On the face of the target sits a single arginine, a long, positively charged side chain among helices that otherwise show mostly greasy or small residues. The target is a condensin complex subunit 1 C-terminal domain-containing protein from jawed vertebrates (Gnathostomata), possibly only one domain of it. Condensin helps compact chromosomes for cell division. The binder is a nanobody, a single antibody domain that reaches its target mainly through three loops, CDR1, CDR2 and CDR3.

Target sequence: MPQPPAPPPGATAIVYADLIPDLIMKLRTELDEIQELILKTLHFCLLVDTKHALHAEGISVLKTKLKHSSALIRSLAAQALIDISVPLEGKNKVCEEKVIPILVELLSDPESEVRASAAGALMFATITTQGE
Starting nanobody: QVQLQESGGGLVQAGGSLRLSCTASGRTSNIVLMGWFRQAPGKEREFVATVTVKKGLTDYADSVKGRFTISRDNAKNTVYLQMNSLKPEDTAVYYCAALALNEEDPNRASLYWGQGTQVTVSS

Numbering runs sequentially along each chain as shown. The arginine is target R115. Around it lie target V104, L107, S108, A116, A119, L122 and M123 on helices, with I127 in a loop beyond them and K98 in another loop. In the starting model, binder V32 and L33 (CDR1) rest on this greasy surface, L57 (CDR2) covers S108 and R115, and L99 and L111 (CDR3) reach toward L122, M123 and T126. Every structure and every verdict on binding here is computed from modelled interfaces; nothing is measured.

Trial 1 puts V32N/T50I/K55F into the parent sequence, the first in CDR1 and the others in CDR2. The binder bearing V32N/T50I/K55F is predicted to underperform the parent sequence by a wide margin, so the parent stays. Before the change, V32 sits against target V104 and L107, K55 lies on S108, and T50 only grazes M123. Afterwards the model finds no placement it can trust, so the new contacts cannot be read. One plausible factor is that N32 offers a polar amide where the target presents greasy side chains, but the three mutations are not separated.

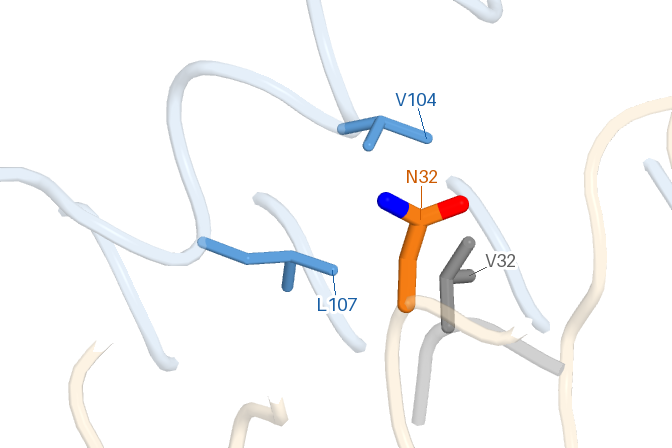
Close-up of V32N, with the old side chain in gray, the new one in orange and target residues V104 and L107 in blue. Here and below, any dashes link polar atoms that lie close in one sampled model; only those that persist from model to model count as bonds in the text.

Trial 2 tests K54S/L57F in CDR2 together with L111F in CDR3. Predicted binding change for K54S/L57F/L111F: a large increase, and all three mutations enter the parent sequence. K54 has no lasting contact, and S54 only brushes target S108. F57 covers the same S108 and R115 that L57 did. F111 keeps M123 and adds T126 and I127, while the backbone hydrogen bond from position 111 to T129 is no longer seen. The broader aromatic side chain at 111 probably helps by covering more greasy surface, though the trial cannot divide the credit.

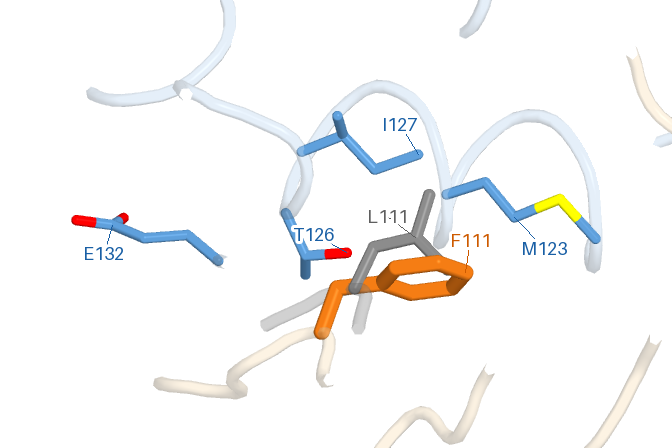
Close-up of L111F, with target residues M123, T126, I127 and E132 drawn.

Trial 3 makes L99M/A109G, both in CDR3. The interaction between the target and the L99M/A109G variant is predicted to be essentially unaffected, and the parent sequence stays as it is. M99 touches target L122 and T126 just as L99 does. A109 rests on I100, whereas G109, with no side chain beyond hydrogen, makes only slight contact with I100 and T126. Leucine and methionine are both greasy and similar in size, which fits the small effect at 99.

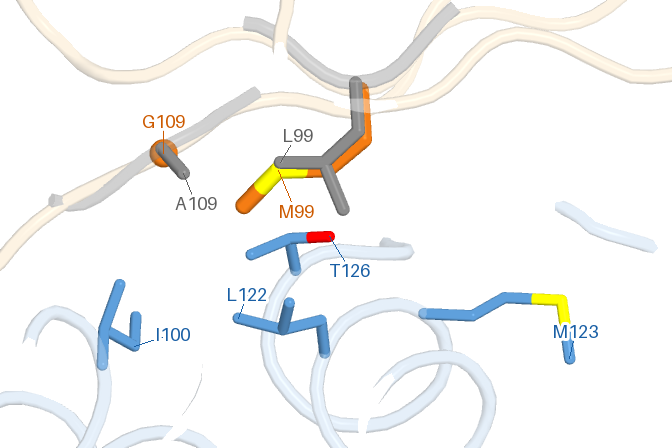
Close-up of L99M and A109G, with target residues I100, L122, M123 and T126 drawn.

Trial 4 combines D59L, in CDR2, with S110G, in CDR3. D59L/S110G on the target: a probable improvement, of plain size, and both mutations are carried forward. D59 just grazes target A116; L59 settles firmly against it. Position 110 has no lasting contact before or after. Elsewhere, binder L33 gains L107 while F111 gives up M123. The likely reason is that a greasy side chain suits the small, nonpolar A116 better than a charged one, although any effect of S110G is not isolated.

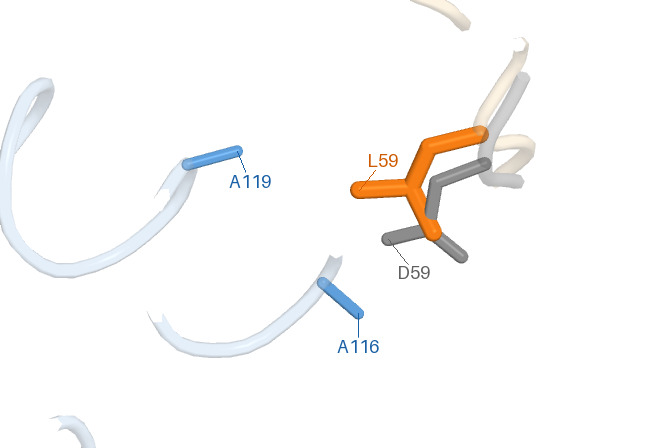
Close-up of D59L, with target residues A116 and A119 drawn.

Trial 5 applies F57L/F111L, one mutation in CDR2 and one in CDR3. The binder bearing F57L/F111L is predicted to fall far behind the parent sequence and is set aside. L57 still covers target S108 and R115. L111 loses T126 and I127 and regains the backbone hydrogen bond with T129. Binder F37 and L99 pick up M123, but V32 leaves V104, L33 leaves L107 and F47 leaves M123. Leucine's smaller, non-aromatic side chain probably covers less of the target at 111; the share owed to position 57 is unclear.

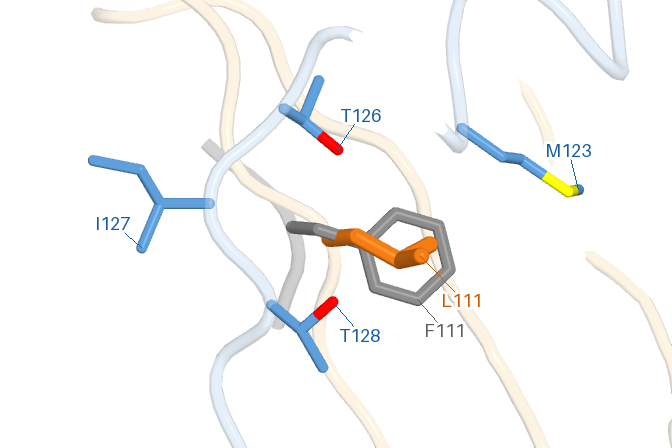
Close-up of F111L, with target residues M123, T126, I127 and T128 drawn.

Trial 6 pairs L59I in CDR2 with L99I in CDR3. Predicted binding change for L59I/L99I: a plain increase, and both isoleucines join the parent sequence. I59 stays against target A116. I99 keeps L122 but exchanges T126 for M123. Around them, binder L33 gains A119, and F37 and F111 both gain M123, while W113 lets go of I127. Isoleucine is as greasy as leucine but branches closer to the backbone, so the benefit may come from a better fit of shape; which of the two matters more is unknown.

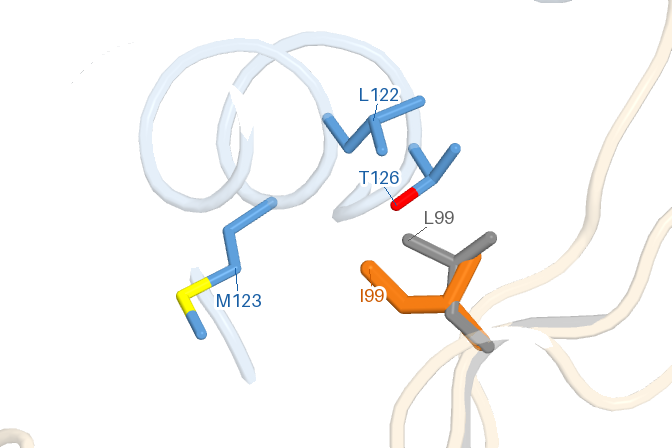
Close-up of L99I, with target residues L122, M123 and T126 drawn.

Trial 7 introduces I59D/I99L/F111L, the first in CDR2 and the others in CDR3. The interaction between the target and the I59D/I99L/F111L variant is predicted to suffer, and the parent sequence is kept. D59 makes only glancing contact with target A116, which I59 covers. L99 holds L122 and M123 and adds T126, but L111 keeps no more than a light touch on T126, where F111 also reaches M123 and I127. Binder L33 loses L107, and both F47 and T50 lose M123. A charged aspartate facing a nonpolar alanine is a likely contributor, one of three possible.

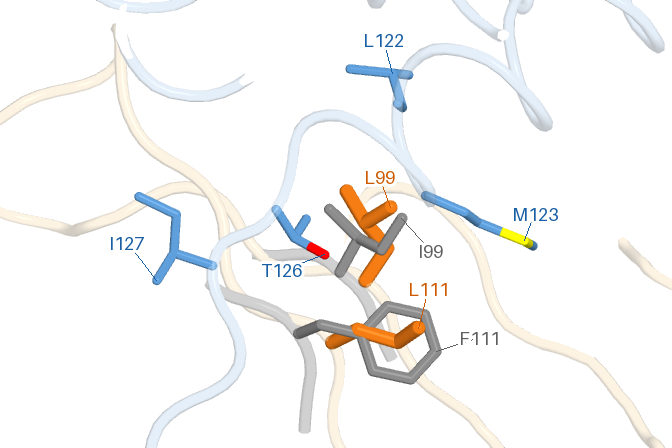
Close-up of F111L and I99L, with target residues L122, M123, T126 and I127 drawn.

Trial 8 makes T52V/S54A, both in CDR2. T52V/S54A on the target: a probable wash, so the parent sequence does not change. V52 sits on target L107 exactly as T52 does. S54 grazes S108, and A54 loses even that. Binder Y112 gains G131 and W113 gains I127, with no clear predicted benefit. Threonine and valine are nearly the same size, which may be why the exchange at 52 costs so little.

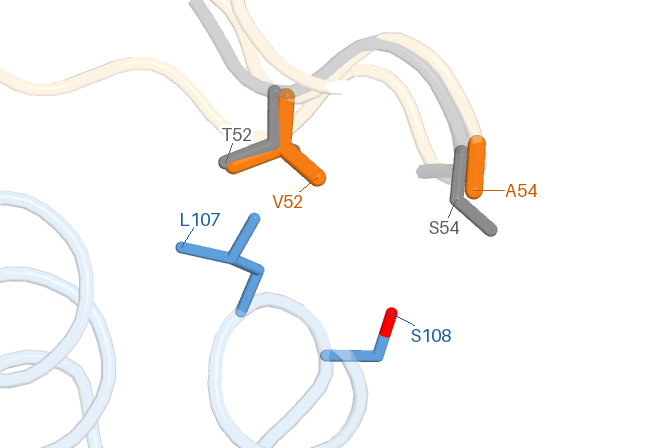
Close-up of T52V and S54A, with target residues L107 and S108 drawn.

Trial 9 sets F57G in CDR2 beside F111S in CDR3. The binder bearing F57G/F111S is predicted to do far worse than the parent sequence, and it goes no further. F57 covers target S108 and R115; G57 holds neither. F111 lies on M123, T126 and I127; S111 is left with a hydrogen bond to T126. The whole binder shifts in the model, with L33 now meeting M123 and I99 meeting T126. Two large aromatic side chains are gone, and the lost greasy surface is the probable reason.

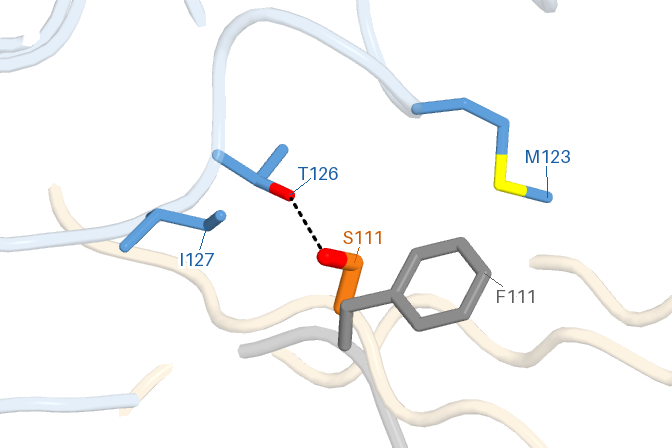
Close-up of F111S, with target residues M123, T126 and I127 drawn.

Trial 10 places two prolines in CDR3, A109P/F111P. Predicted binding change for A109P/F111P: a decrease, and the parent sequence stands. P109 keeps target I100 and adds T126. P111 keeps T126 and I127 but loses M123. Binder F37 gains I127, while T50 drops M123. Proline is smaller than phenylalanine and not aromatic, so it probably fills the space at 111 less well, though P109 may also play a part.

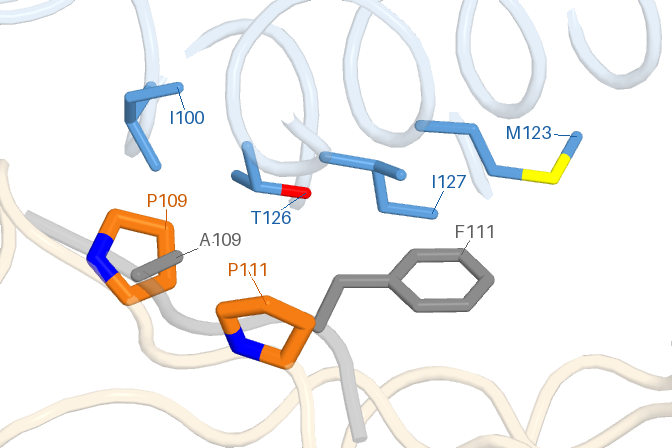
Close-up of F111P and A109P, with target residues I100, M123, T126 and I127 drawn.

Trial 11 changes two neighbors in CDR3, P106L/N107Q. The interaction between the target and the P106L/N107Q variant is predicted to be about the same as before, and the parent sequence is retained. P106 lightly touches target I100 and P101; L106 lightly touches P101 alone. N107 rests on K98, and Q107 reaches both K98 and P101. Glutamine carries the same amide group as asparagine on a longer chain, which fits a change with little predicted effect.

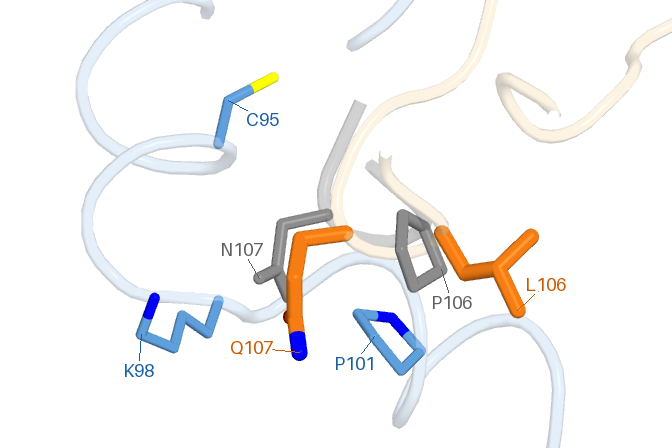
Close-up of N107Q and P106L, with target residues C95, K98 and P101 drawn.

Trial 12 joins F57E in CDR2 to N107S in CDR3. F57E/N107S on the target: a probable impairment, and neither mutation is kept. E57 forms a salt bridge with target R115 but no longer covers S108. S107 touches K98 and P101, one more residue than N107. Binder S54 gains a hydrogen bond to S108 and L33 gains L122, while F37 trades M123 for I127 and F111 loses M123. The opposite charges do pair, but that probably fails to repay the loss of the aromatic side chain; N107S is a second, unseparated change.

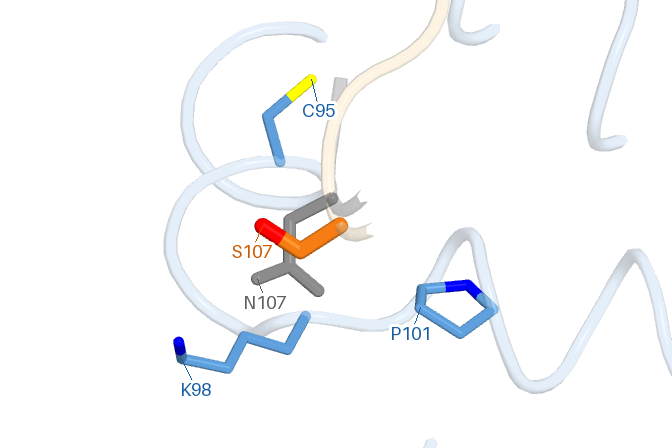
Close-up of N107S, with target residues C95, K98 and P101 drawn.

Trial 13 tries F57M/I59Y, both in CDR2. The binder bearing F57M/I59Y is predicted to underperform the parent sequence by a large margin, so the parent remains. M57 keeps target R115 but loses S108. Y59 stays on A116 and gains both contact and a hydrogen bond with R115. Binder L33 gains L122, S54 bonds to S108 and W113 gains I127, while F111 loses M123. These contacts do not readily explain so large a drop; tyrosine's greater bulk at 59 is one possibility.

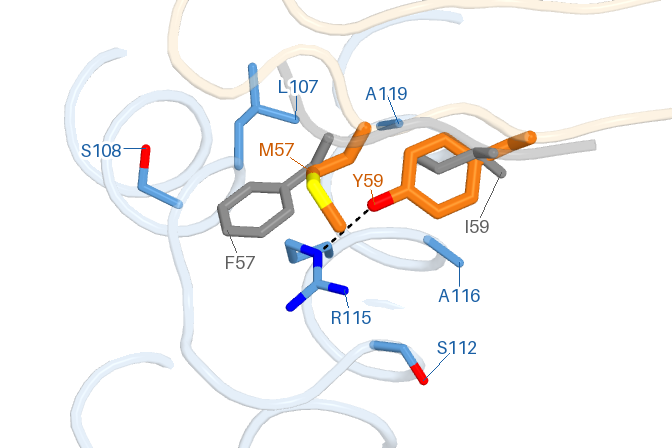
Close-up of I59Y and F57M, with target residues L107, S108, S112, R115, A116 and A119 drawn.

Trial 14 makes G110Y/F111R, side by side in CDR3. Predicted binding change for G110Y/F111R: a decrease, and the parent sequence is unchanged. G110 only skims target T126, while Y110 settles on T129. The R111 side chain hydrogen bonds to the backbone of M123, and its own backbone bonds with I127 and T129, but the broad contact F111 makes with M123, T126 and I127 is gone. Binder L33, I99 and Y112 gain L122, T126 and T129. A charged side chain probably suits this greasy patch poorly, even with added hydrogen bonds.

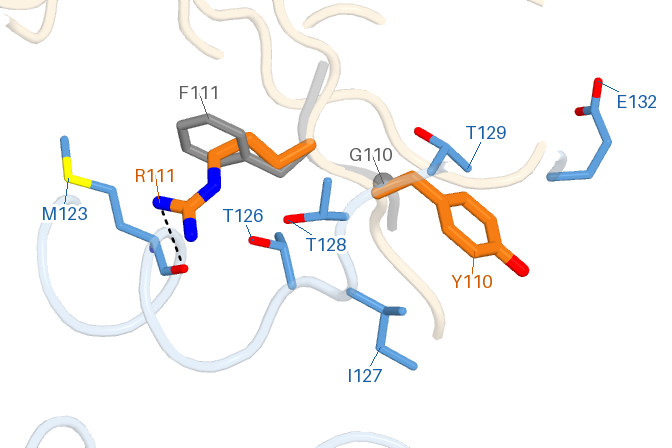
Close-up of F111R and G110Y, with target residues M123, T126, I127, T128, T129 and E132 drawn.

Trial 15 repeats F57L/F111L, now in a parent sequence that carries I59 and I99. The interaction between the target and the F57L/F111L variant is again predicted to suffer, and the parent sequence holds. L57 keeps target R115 but loses S108. L111 keeps M123 and T126, loses I127 and regains the backbone hydrogen bond with T129. Binder F47 and T50 both come away from M123. As before, leucine's smaller surface is the likely reason, with the two positions still tied together.

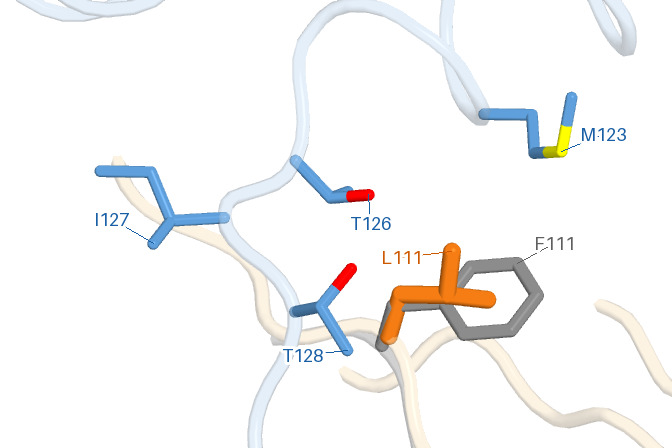
Close-up of F111L, with target residues M123, T126, I127 and T128 drawn.

Trial 16 tests K55E in CDR2 with F111Q in CDR3. K55E/F111Q on the target: a probable impairment, and the parent sequence is kept. E55 lies on target S108, as K55 does. Q111 gains many hydrogen bonds, from its side chain to T126, T128 and the backbone of M123 and T126, and from its backbone to I127 and T129. It still touches T126 and I127 but no longer rests on M123. Binder L33 gains L122 and Y112 gains T129. A polar amide probably replaces the greasy aromatic poorly here, though K55E may contribute.

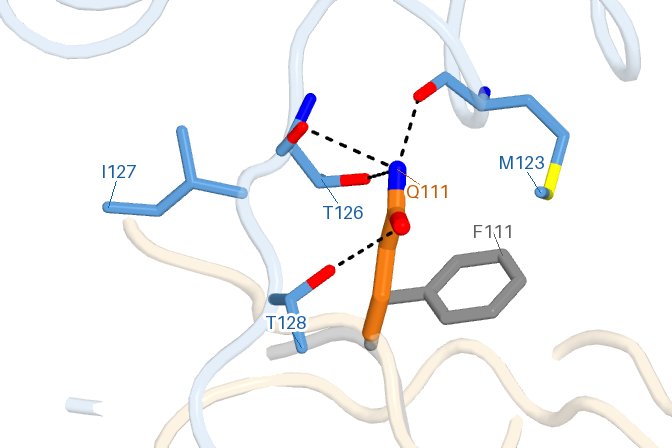
Close-up of F111Q, with target residues M123, T126, I127 and T128 drawn.

The overall best is therefore the parent sequence left by trial 6. It differs from the start by K54S/L57F/D59I/L99I/S110G/L111F and is predicted to bind far better.

Final nanobody: QVQLQESGGGLVQAGGSLRLSCTASGRTSNIVLMGWFRQAPGKEREFVATVTVSKGFTIYADSVKGRFTISRDNAKNTVYLQMNSLKPEDTAVYYCAAIALNEEDPNRAGFYWGQGTQVTVSS

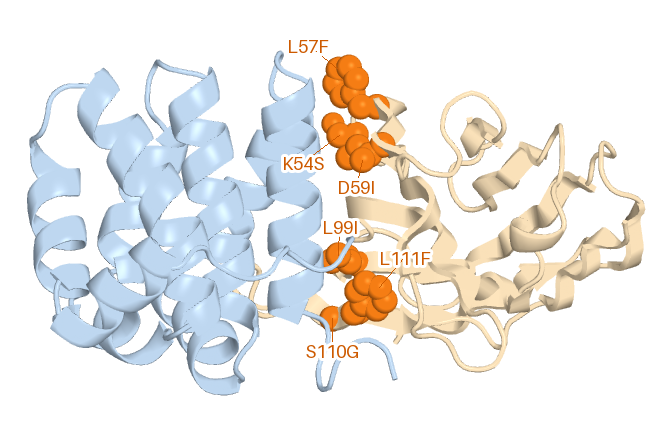
The whole final complex, with the target in pale blue, the binder in pale orange and the side chains that differ from the start as orange spheres.

What this target wants, as far as the predictions go, is a greasy, well-filled surface. Position 111 carries much of it. Phenylalanine, lying on target M123, T126 and I127, is favored, while leucine, serine, proline, arginine and glutamine all appear in variants predicted to be weaker. Extra hydrogen bonds do not rescue those variants. Position 57 also favors phenylalanine, over target S108 and R115; leucine, glycine, methionine and glutamate all come with losses, even when glutamate pairs with the arginine. Neither position is ever changed alone, so the size of each one's share stays uncertain.

At 59, against target A116, the predictions favor a compact greasy side chain, with isoleucine in the best design. Aspartate and tyrosine there belong to weaker variants. At 99, near L122 and M123, greasy side chains are favored: methionine in place of leucine changes little, and isoleucine is part of the best design. V32, on V104 and L107, is best left greasy, though the only evidence is one combined trial.

Other places look more forgiving. T52V/S54A and P106L/N107Q make little predicted difference, and neither does glycine at 109. Proline at 109, tyrosine at 110, serine at 107, and phenylalanine or glutamate at 55 appear only in weaker combinations, so they call for caution rather than a firm rule. The predictions favor keeping the two aromatics and the greasy residues around them, and avoiding trades of that cover for charge or polarity, even where a new bond looks attractive.